Tuning an antibody against a Dethiosulfovibrio BFD domain protein

The target, a BFD-type (2Fe-2S)-binding domain protein: MEDWKKAPQDTVVCESCNMTKRDVVKALASGAETVEDVIAAASGQSDRCDCKEDVQAIIDAYLPSIKSMKSGCCCKGDCC

The starting antibody Fv: VH: QVQLQESGPGLVKPSQTLSLTCTVSAYSGEDFALDNWIRQHPGKGLEWIGYINVWGRTYYNPSLKSRVTISRDTSKNQFSLKLSSVTAADTAVYYCARQDLLDADISWGQGTTLTVSS VL: DIQMTQSPSSLSASVGDRVTITCRASQNINNLLAWYQQKPGKVPKPLIYSASSLQSGVPSRFSGSGSGTDFTLTISSLQPEDVATYFCHQLEFKSQTFGAGTKLELK

Computed backbone of the complex, before any changes:
């Protein structure tokens, strides 16, 4: 898929391990940063997933934004 | 599918602190979302107040940020707005809204009118 | 801080007309723009998300286009129930911004 940000959240990314866009982004939000870590967090069966290119594309689309949001101060938009 | 409901006092006196609570029902837990407060003055457009993200980070409208605190109680699926030192200029309909970051979908509460009057 | 310039501030059109409303962002916001319809006394109703994606249950006469800084909401054939105020909303940055609104009326 060329633009993962436009895809519905239930779009299947990997049928071989039954992984959706939601599963990938949720893993990123919880701290995963690599394809291996995403697959391990989302499916629990990293050896069976054959969708690493699509997972990487979602990481590229979302991880920078997730990191920016996580690094923000929790008080009034400034570090307290 | 996600439902939001605002609650608060309706009427507040000048110089007091406005306190509103939004209860998020039907869907909870591990959502990748922003929880927003937005207001609309009588006969005017929408003004974004701020949000709290899934990690508890808050971001505020610069024009309001010295008076605003947004917080979350995850055990109750609630998030709250406190706006200090209110004046008549803060009279508005206040909305809570949940912005889903996966598909940019946004769900609005029904709004609650807050009047600041002596 | 991102400024959203929405135009026109008001317009009148006849049933069946093609209506266009525009928003311009002061910086690149990619496709992170939403459109809302609001009738008096009602909550804003989402129409378009991600600049061009139609919200579920919204009639197909509504469409959104654009990316970057210039965005358009189009009503292909105006219906009487489309009389409302329309807002754009930028969601790219920490500080979100609404356009000032466009009041749409029938002639």

The site on the target takes in residues from K5 to Q9, a helical patch from K21 to A29, and a helical stretch from Y62 to S71 that runs into a cysteine-rich tail. Antibody numbering is sequential along each chain. All structures and outcomes here come from computational predictions of the interface, not from measurement. Each trial is compared with the template, meaning the best design so far. The first template is the starting antibody, which has no reliably predicted position on the target.

The first trial pairs heavy-chain R57->Y with heavy-chain T58->F, both in CDR-H2. Applied to the template, they are predicted to be binding-neutral. Aromatic rings offer more surface to bury, but the antibody's placement is uncertain with or without them. Neither is kept.

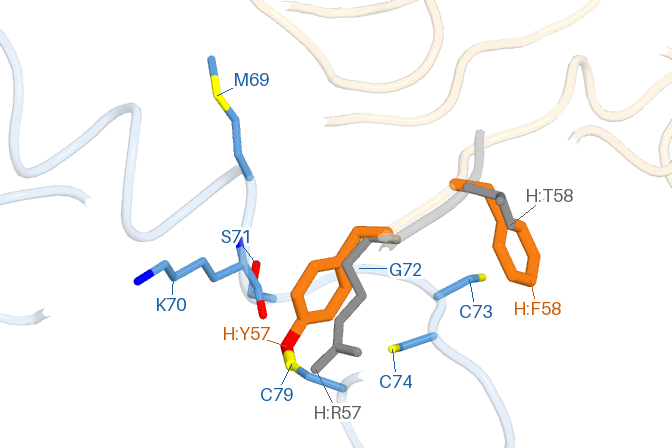
Heavy-chain R57->Y and T58->F near target M69 to C74, with old side chains in gray, new ones in orange and target residues in blue. Here and below, any dashes link polar atoms that lie close in one sampled model; the text goes by what most predictions agree on, which may be fewer bonds.

Heavy-chain N53->E, in the same loop, is predicted to be worse than the template. It trades a neutral amide for a longer, negatively charged side chain. Neither version docks convincingly, so no contact explains the loss. N53 stays.

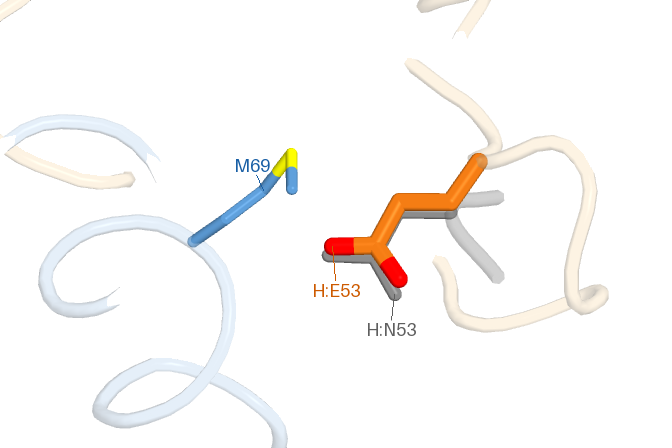
Heavy-chain N53->E beside target M69.

Following heavy-chain Y59->N, also in CDR-H2, the modelled complex is about equally stable. With the binding mode still unresolved, swapping the ring for a small amide says little about what this position could offer. The template is unchanged.

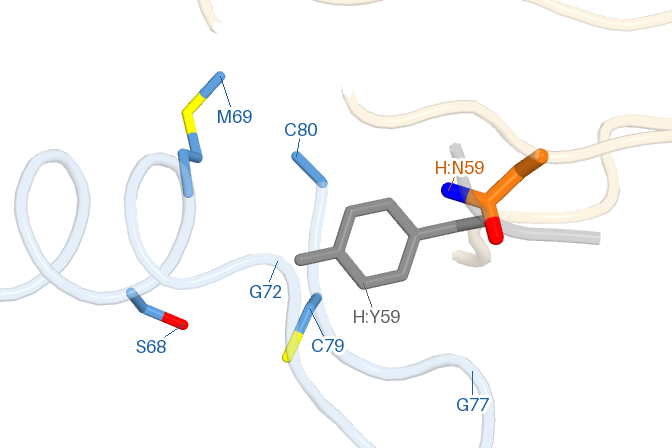
Heavy-chain Y59->N with target S68, M69 and G72.

Heavy-chain W55->N is expected to impair binding. Again there is no dependable pose to inspect, though the loss hints that a large nonpolar surface is useful in this part of CDR-H2. W55 remains.

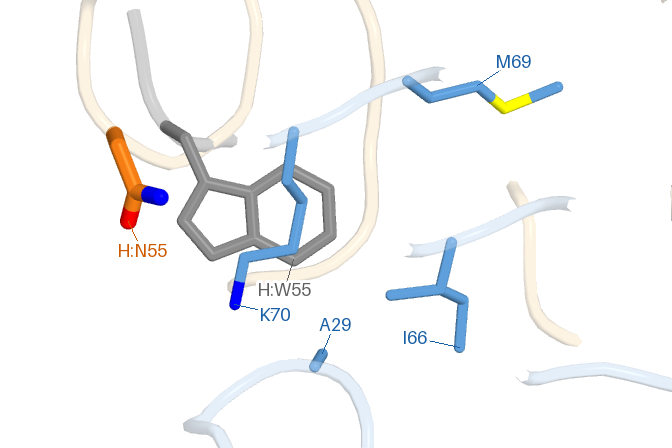
Heavy-chain W55->N with target A29, I66, M69 and K70.

The next trial combines heavy-chain L101->F in CDR-H3 with light-chain K94->S in CDR-L3. Applied together, they are predicted to favor binding. The antibody now settles into a defined position, with heavy-chain F101 lying against target I66 and M69, a nonpolar pair well suited to a flat ring. Light-chain S94 makes no consistent contact, though shedding a positive charge could help near this lysine-rich site. The credit cannot be divided, and both replacements enter the template.

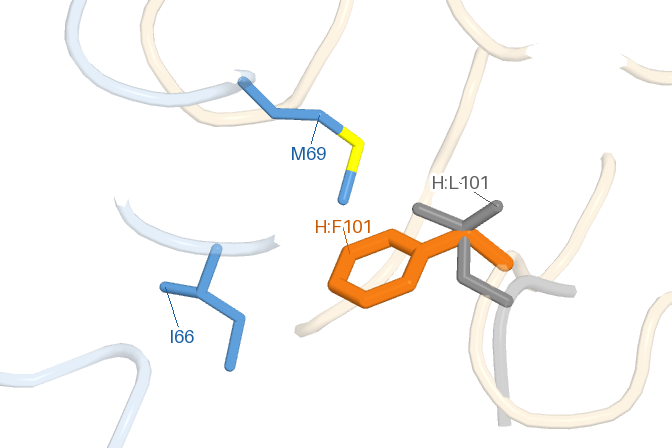
Heavy-chain L101->F with target I66 and M69.

Set against this template, heavy-chain W55->F is computed to be equivalent. Either ring covers target A29, I66, M69 and K70. Heavy-chain V54 and F101 pick up packing on target M69 and S65 respectively, while heavy-chain D103 loses its hydrogen bond to target Q9. Given the earlier asparagine result, position 55 seems to need a hydrophobic ring, though not necessarily tryptophan. The template keeps W55.

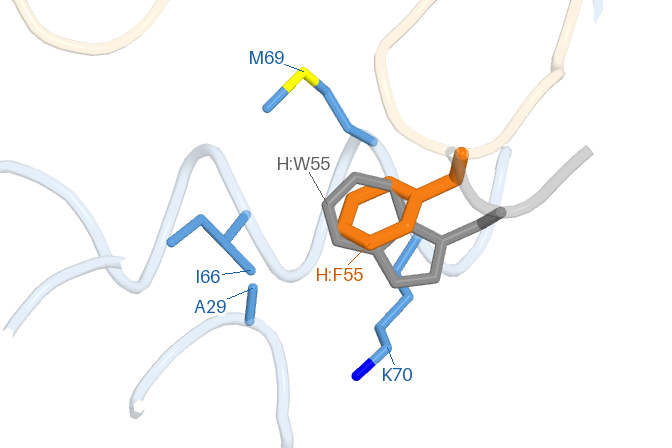
Heavy-chain W55->F among target A29, I66, M69 and K70.

Following heavy-chain T58->W and F101->M, the predicted complex is less stable. T58 has no regular contact to lose, whereas F101 rests on target I66 and M69, and after the change the pose becomes uncertain. A flexible methionine may be a poor substitute for the ring, but the bulky tryptophan could also be responsible. Both are dropped.

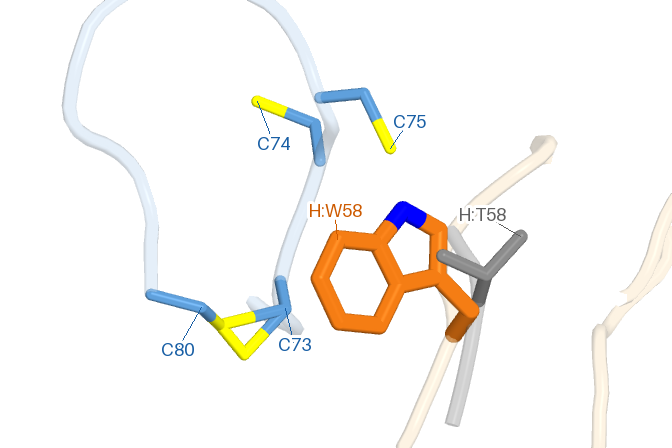
Heavy-chain T58->W near target C73, C74, C75 and C80.

Heavy-chain D103->K, in CDR-H3, is expected to weaken binding. The aspartate touches and hydrogen bonds to target Q9; with lysine, the antibody no longer docks reliably. Reversing the charge near target K5 and K6 plausibly brings repulsion. D103 stays.

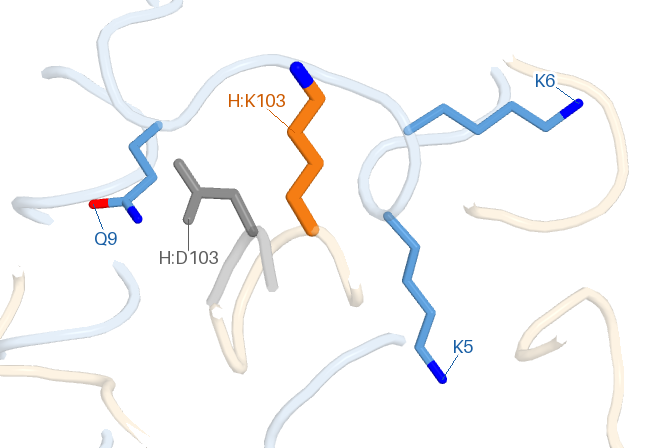
Heavy-chain D103->K with target K5, K6 and Q9.

Applied to the template, heavy-chain W55->F with light-chain Y49->F is predicted to be binding-neutral. Heavy-chain F55 again covers the same patch, and its loop neighbors gain packing on target M69 and K70, while heavy-chain D103 lets go of target Q9. Light-chain position 49, in the framework, merely grazes target P8 before and K6 after, so its hydroxyl seems dispensable here. Neither replacement is adopted.

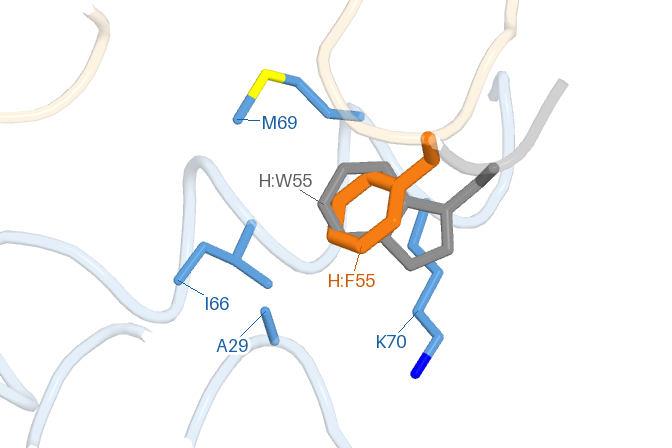
Heavy-chain W55->F with target A29, I66, M69 and K70.

Heavy-chain F32->L in CDR-H1, together with light-chain Y49->L, comes out worse than the template in the prediction. Heavy-chain F32 lies across target R22, V25 and K26, where a ring can cover both the valine and the carbon stems of the charged residues. The variant has no clear pose. Losing that coverage is a likelier cause than losing the faint touch of light-chain Y49, but the trial does not separate them. Both rings stay.

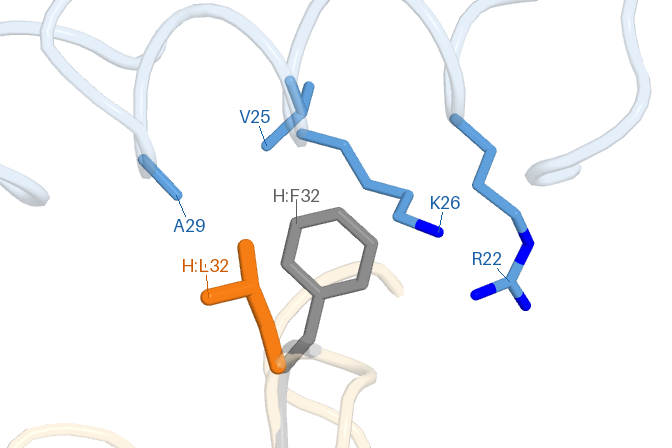
Heavy-chain F32->L with target R22, V25, K26 and A29.

Following heavy-chain F32->Y and light-chain S53->Q in CDR-L2, the modelled complex is far less stable. The antibody again loses its defined position. An added hydroxyl may fit poorly where heavy-chain F32 meets target V25, or glutamine may be too large where light-chain S53 brushes target K6. Either could be at fault, and both are discarded.

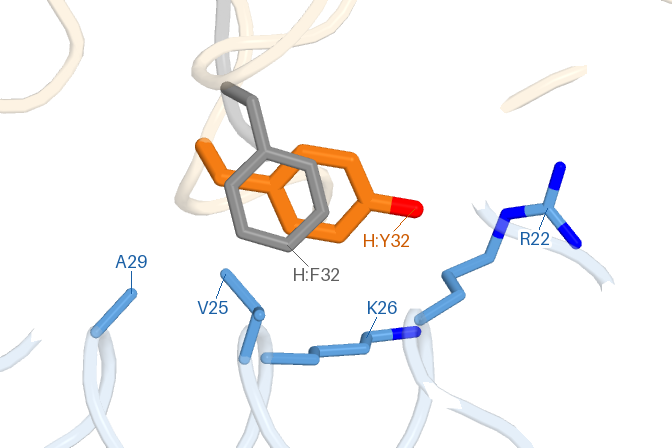
Heavy-chain F32->Y with target R22, V25, K26 and A29.

Heavy-chain V54->F in CDR-H2 with light-chain N30->D in CDR-L1 is expected to improve binding greatly. The valine makes no lasting contact, but phenylalanine reaches target M69, whose flexible, sulfur-containing side chain suits aromatic partners. The antibody shifts: heavy-chain Y59 gains packing on target G72 and heavy-chain F101 on target S65, while heavy-chain N53 and R57 lose hydrogen bonds to the target backbone from M69 to S71.

Light-chain position 30 has no stable contact before or after, though a negative charge may suit the basic site. Neither replacement is tested alone, and both join the template.

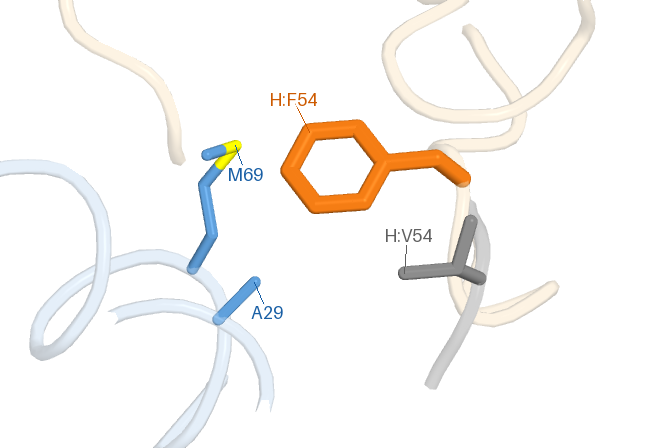
Heavy-chain V54->F with target A29 and M69.

Against the updated template, heavy-chain D103->W with light-chain Y49->K is predicted to be far worse. Heavy-chain D103 now only skims target K5, A7, Q9 and K21, and tryptophan packs against target A7 and P8. Light-chain K49 loses the tyrosine's slight touch on target K6. Heavy-chain W55 and L102 even gain contacts, so the contacts alone do not explain the drop. Charge might: as with heavy-chain D103->K, the antibody becomes more positive near target lysines. The pair is set aside.

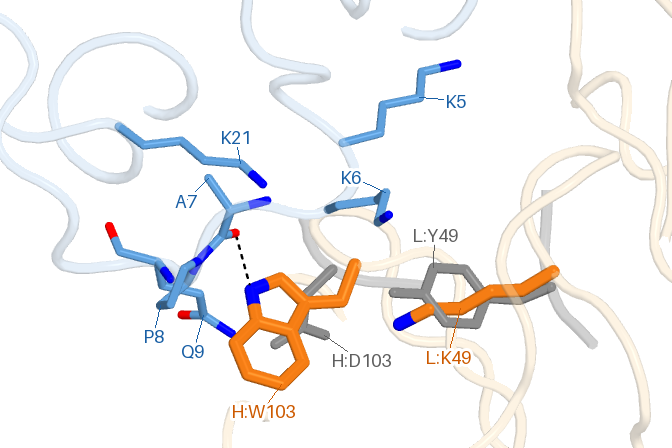
Heavy-chain D103->W and light-chain Y49->K with target K5 to Q9 and K21.

Following light-chain F93->L, in CDR-L3, the predicted complex is more stable. Phenylalanine sits against target S65 and M69, whereas leucine rests on target S68. Meanwhile heavy-chain N53, W55 and R57 gain hydrogen bonds to the backbone of target M69, A29 and K70, respectively. The smaller side chain may leave room around target M69 for CDR-H2 to seat better. L93 becomes part of the template.

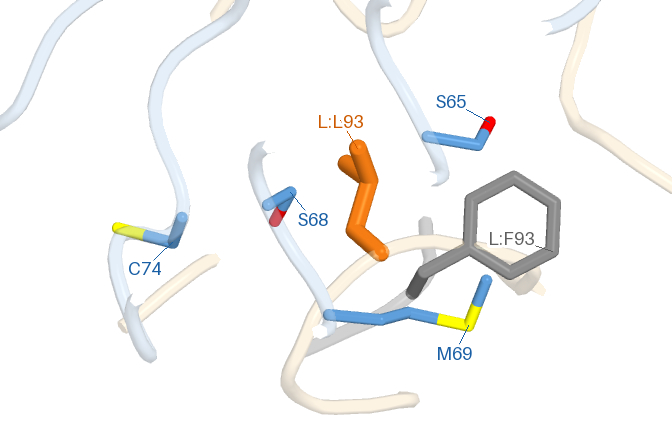
Light-chain F93->L with target S65, S68, M69 and C74.

Heavy-chain R57->N is expected to impair binding severely. Arginine hydrogen bonds to the backbone of target K70, and the shorter asparagine bonds to that of M69 instead. Heavy-chain W55 loses its bond to target A29, and heavy-chain Y59 loses both its packing on target M69 and its bond to G72. The cost seems to lie in unsettling these neighbors, and R57 is retained.

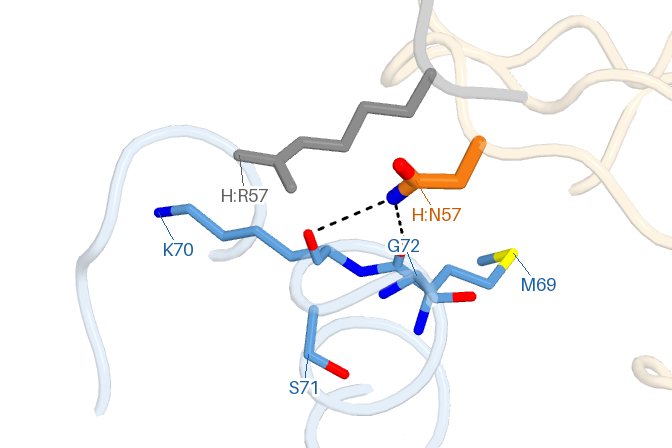
Heavy-chain R57->N with target M69, K70, S71 and G72.

Applied to the template, heavy-chain G29->I in CDR-H1 and light-chain S53->I are predicted to strongly disfavor binding. Heavy-chain position 29 stays out of steady contact, though replacing glycine can restrict a loop. Light-chain S53 hydrogen bonds to target D3, which isoleucine cannot do; it leans on target K6 instead. The antibody moves and gains salt bridges to target K26 and D78, but heavy-chain L34 and N53 lose hold of target M69, and heavy-chain W55 loses its bond to target A29. The new peripheral contacts apparently cannot compensate, and neither replacement is kept.

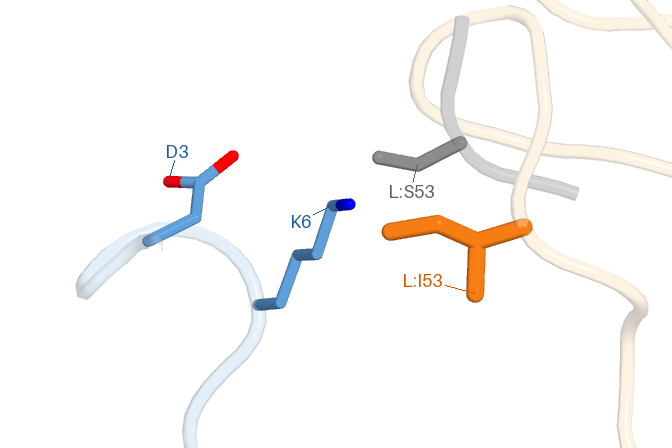
Light-chain S53->I with target D3 and K6.

Combining heavy-chain W55->F and R57->N gives a design computed to be equivalent to the template. F55 preserves the packing but cannot hydrogen bond to target A29. N57 now bonds to the backbone of both target M69 and K70 and touches G72. In a shifted pose, heavy-chain L34 and Y59 leave target M69, while heavy-chain D31, F54 and L102 gain contacts with target K26, I66 and Y62. Since R57->N alone is so costly in the prediction, the smaller ring apparently lets the loop accommodate it. The template stays as it is.

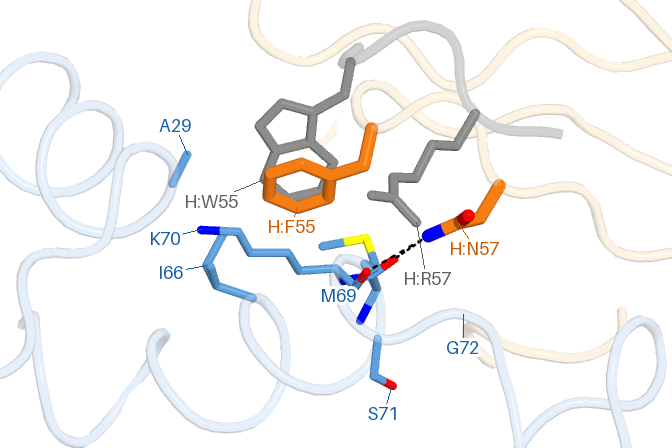
Heavy-chain W55->F and R57->N with target A29, I66 and M69 to G72.

Following light-chain L32->V, in CDR-L1, the modelled complex is less stable. Leucine only brushes target K5 and S65, and valine makes no steady contact. The antibody shifts, bringing light-chain L93 onto target S65 and M69. Heavy-chain N53 and W55 lose their backbone hydrogen bonds, and light-chain D30 comes off target K76. Even a light touch may help set the docking angle, and L32 stays.

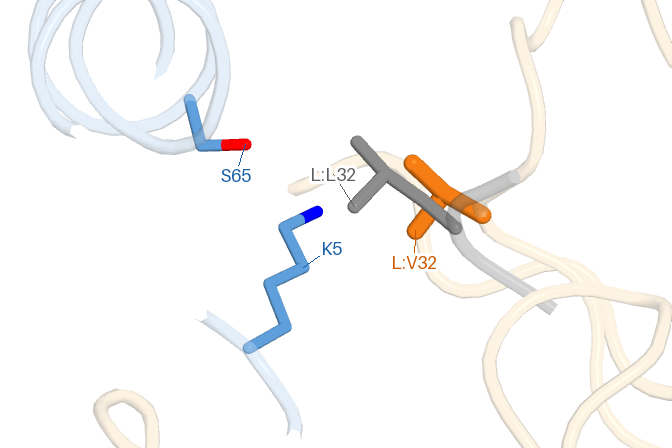
Light-chain L32->V with target K5 and S65.

The best design overall carries heavy-chain V54->F and L101->F, plus light-chain N30->D, F93->L and K94->S. It has a confidently modelled interface and is predicted to bind far better than the starting antibody.

Its sequence: VH: QVQLQESGPGLVKPSQTLSLTCTVSAYSGEDFALDNWIRQHPGKGLEWIGYINFWGRTYYNPSLKSRVTISRDTSKNQFSLKLSSVTAADTAVYYCARQDFLDADISWGQGTTLTVSS VL: DIQMTQSPSSLSASVGDRVTITCRASQNIDNLLAWYQQKPGKVPKPLIYSASSLQSGVPSRFSGSGSGTDFTLTISSLQPEDVATYFCHQLELSSQTFGAGTKLELK

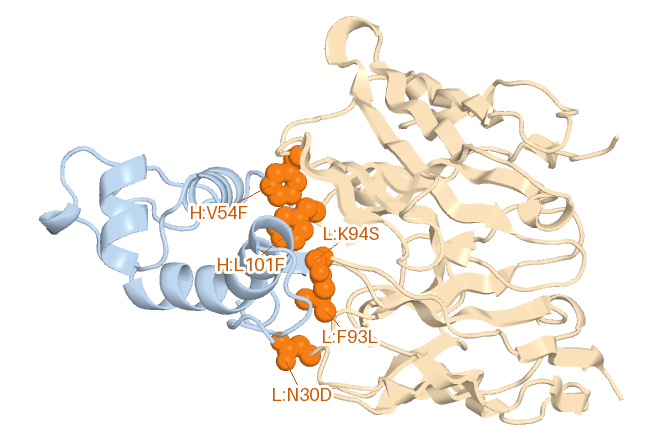
The whole final complex, with the target in pale blue, the antibody in pale orange and side chains that differ from the start as orange spheres.

For this target, the predictions favor a hydrophobic, largely aromatic core around M69 and I66. Heavy-chain F54, W55 and F101 supply it, supported by L34 and Y59, and phenylalanine also serves at position 55. Heavy-chain F32 and L102 extend the coverage to target V25. At light-chain position 93, leucine is preferred to another ring.

Around that core, the models favor side chains that hydrogen bond to the target backbone: heavy-chain N53, R57 and Y59, and light-chain S94, which now reaches target G72 and C73. Acidic residues suit the basic rim, where heavy-chain D31 pairs with target R22, light-chain D30 with target K76 and light-chain E92 with target K5.

The predictions argue against a small polar residue at heavy-chain 55, a lysine at heavy-chain 103, and shortening heavy-chain R57 or light-chain L32 on its own. Less certainly, because the evidence comes from paired replacements, they favor leaving heavy-chain F32 alone and keeping a small serine at light-chain 53, facing target D3.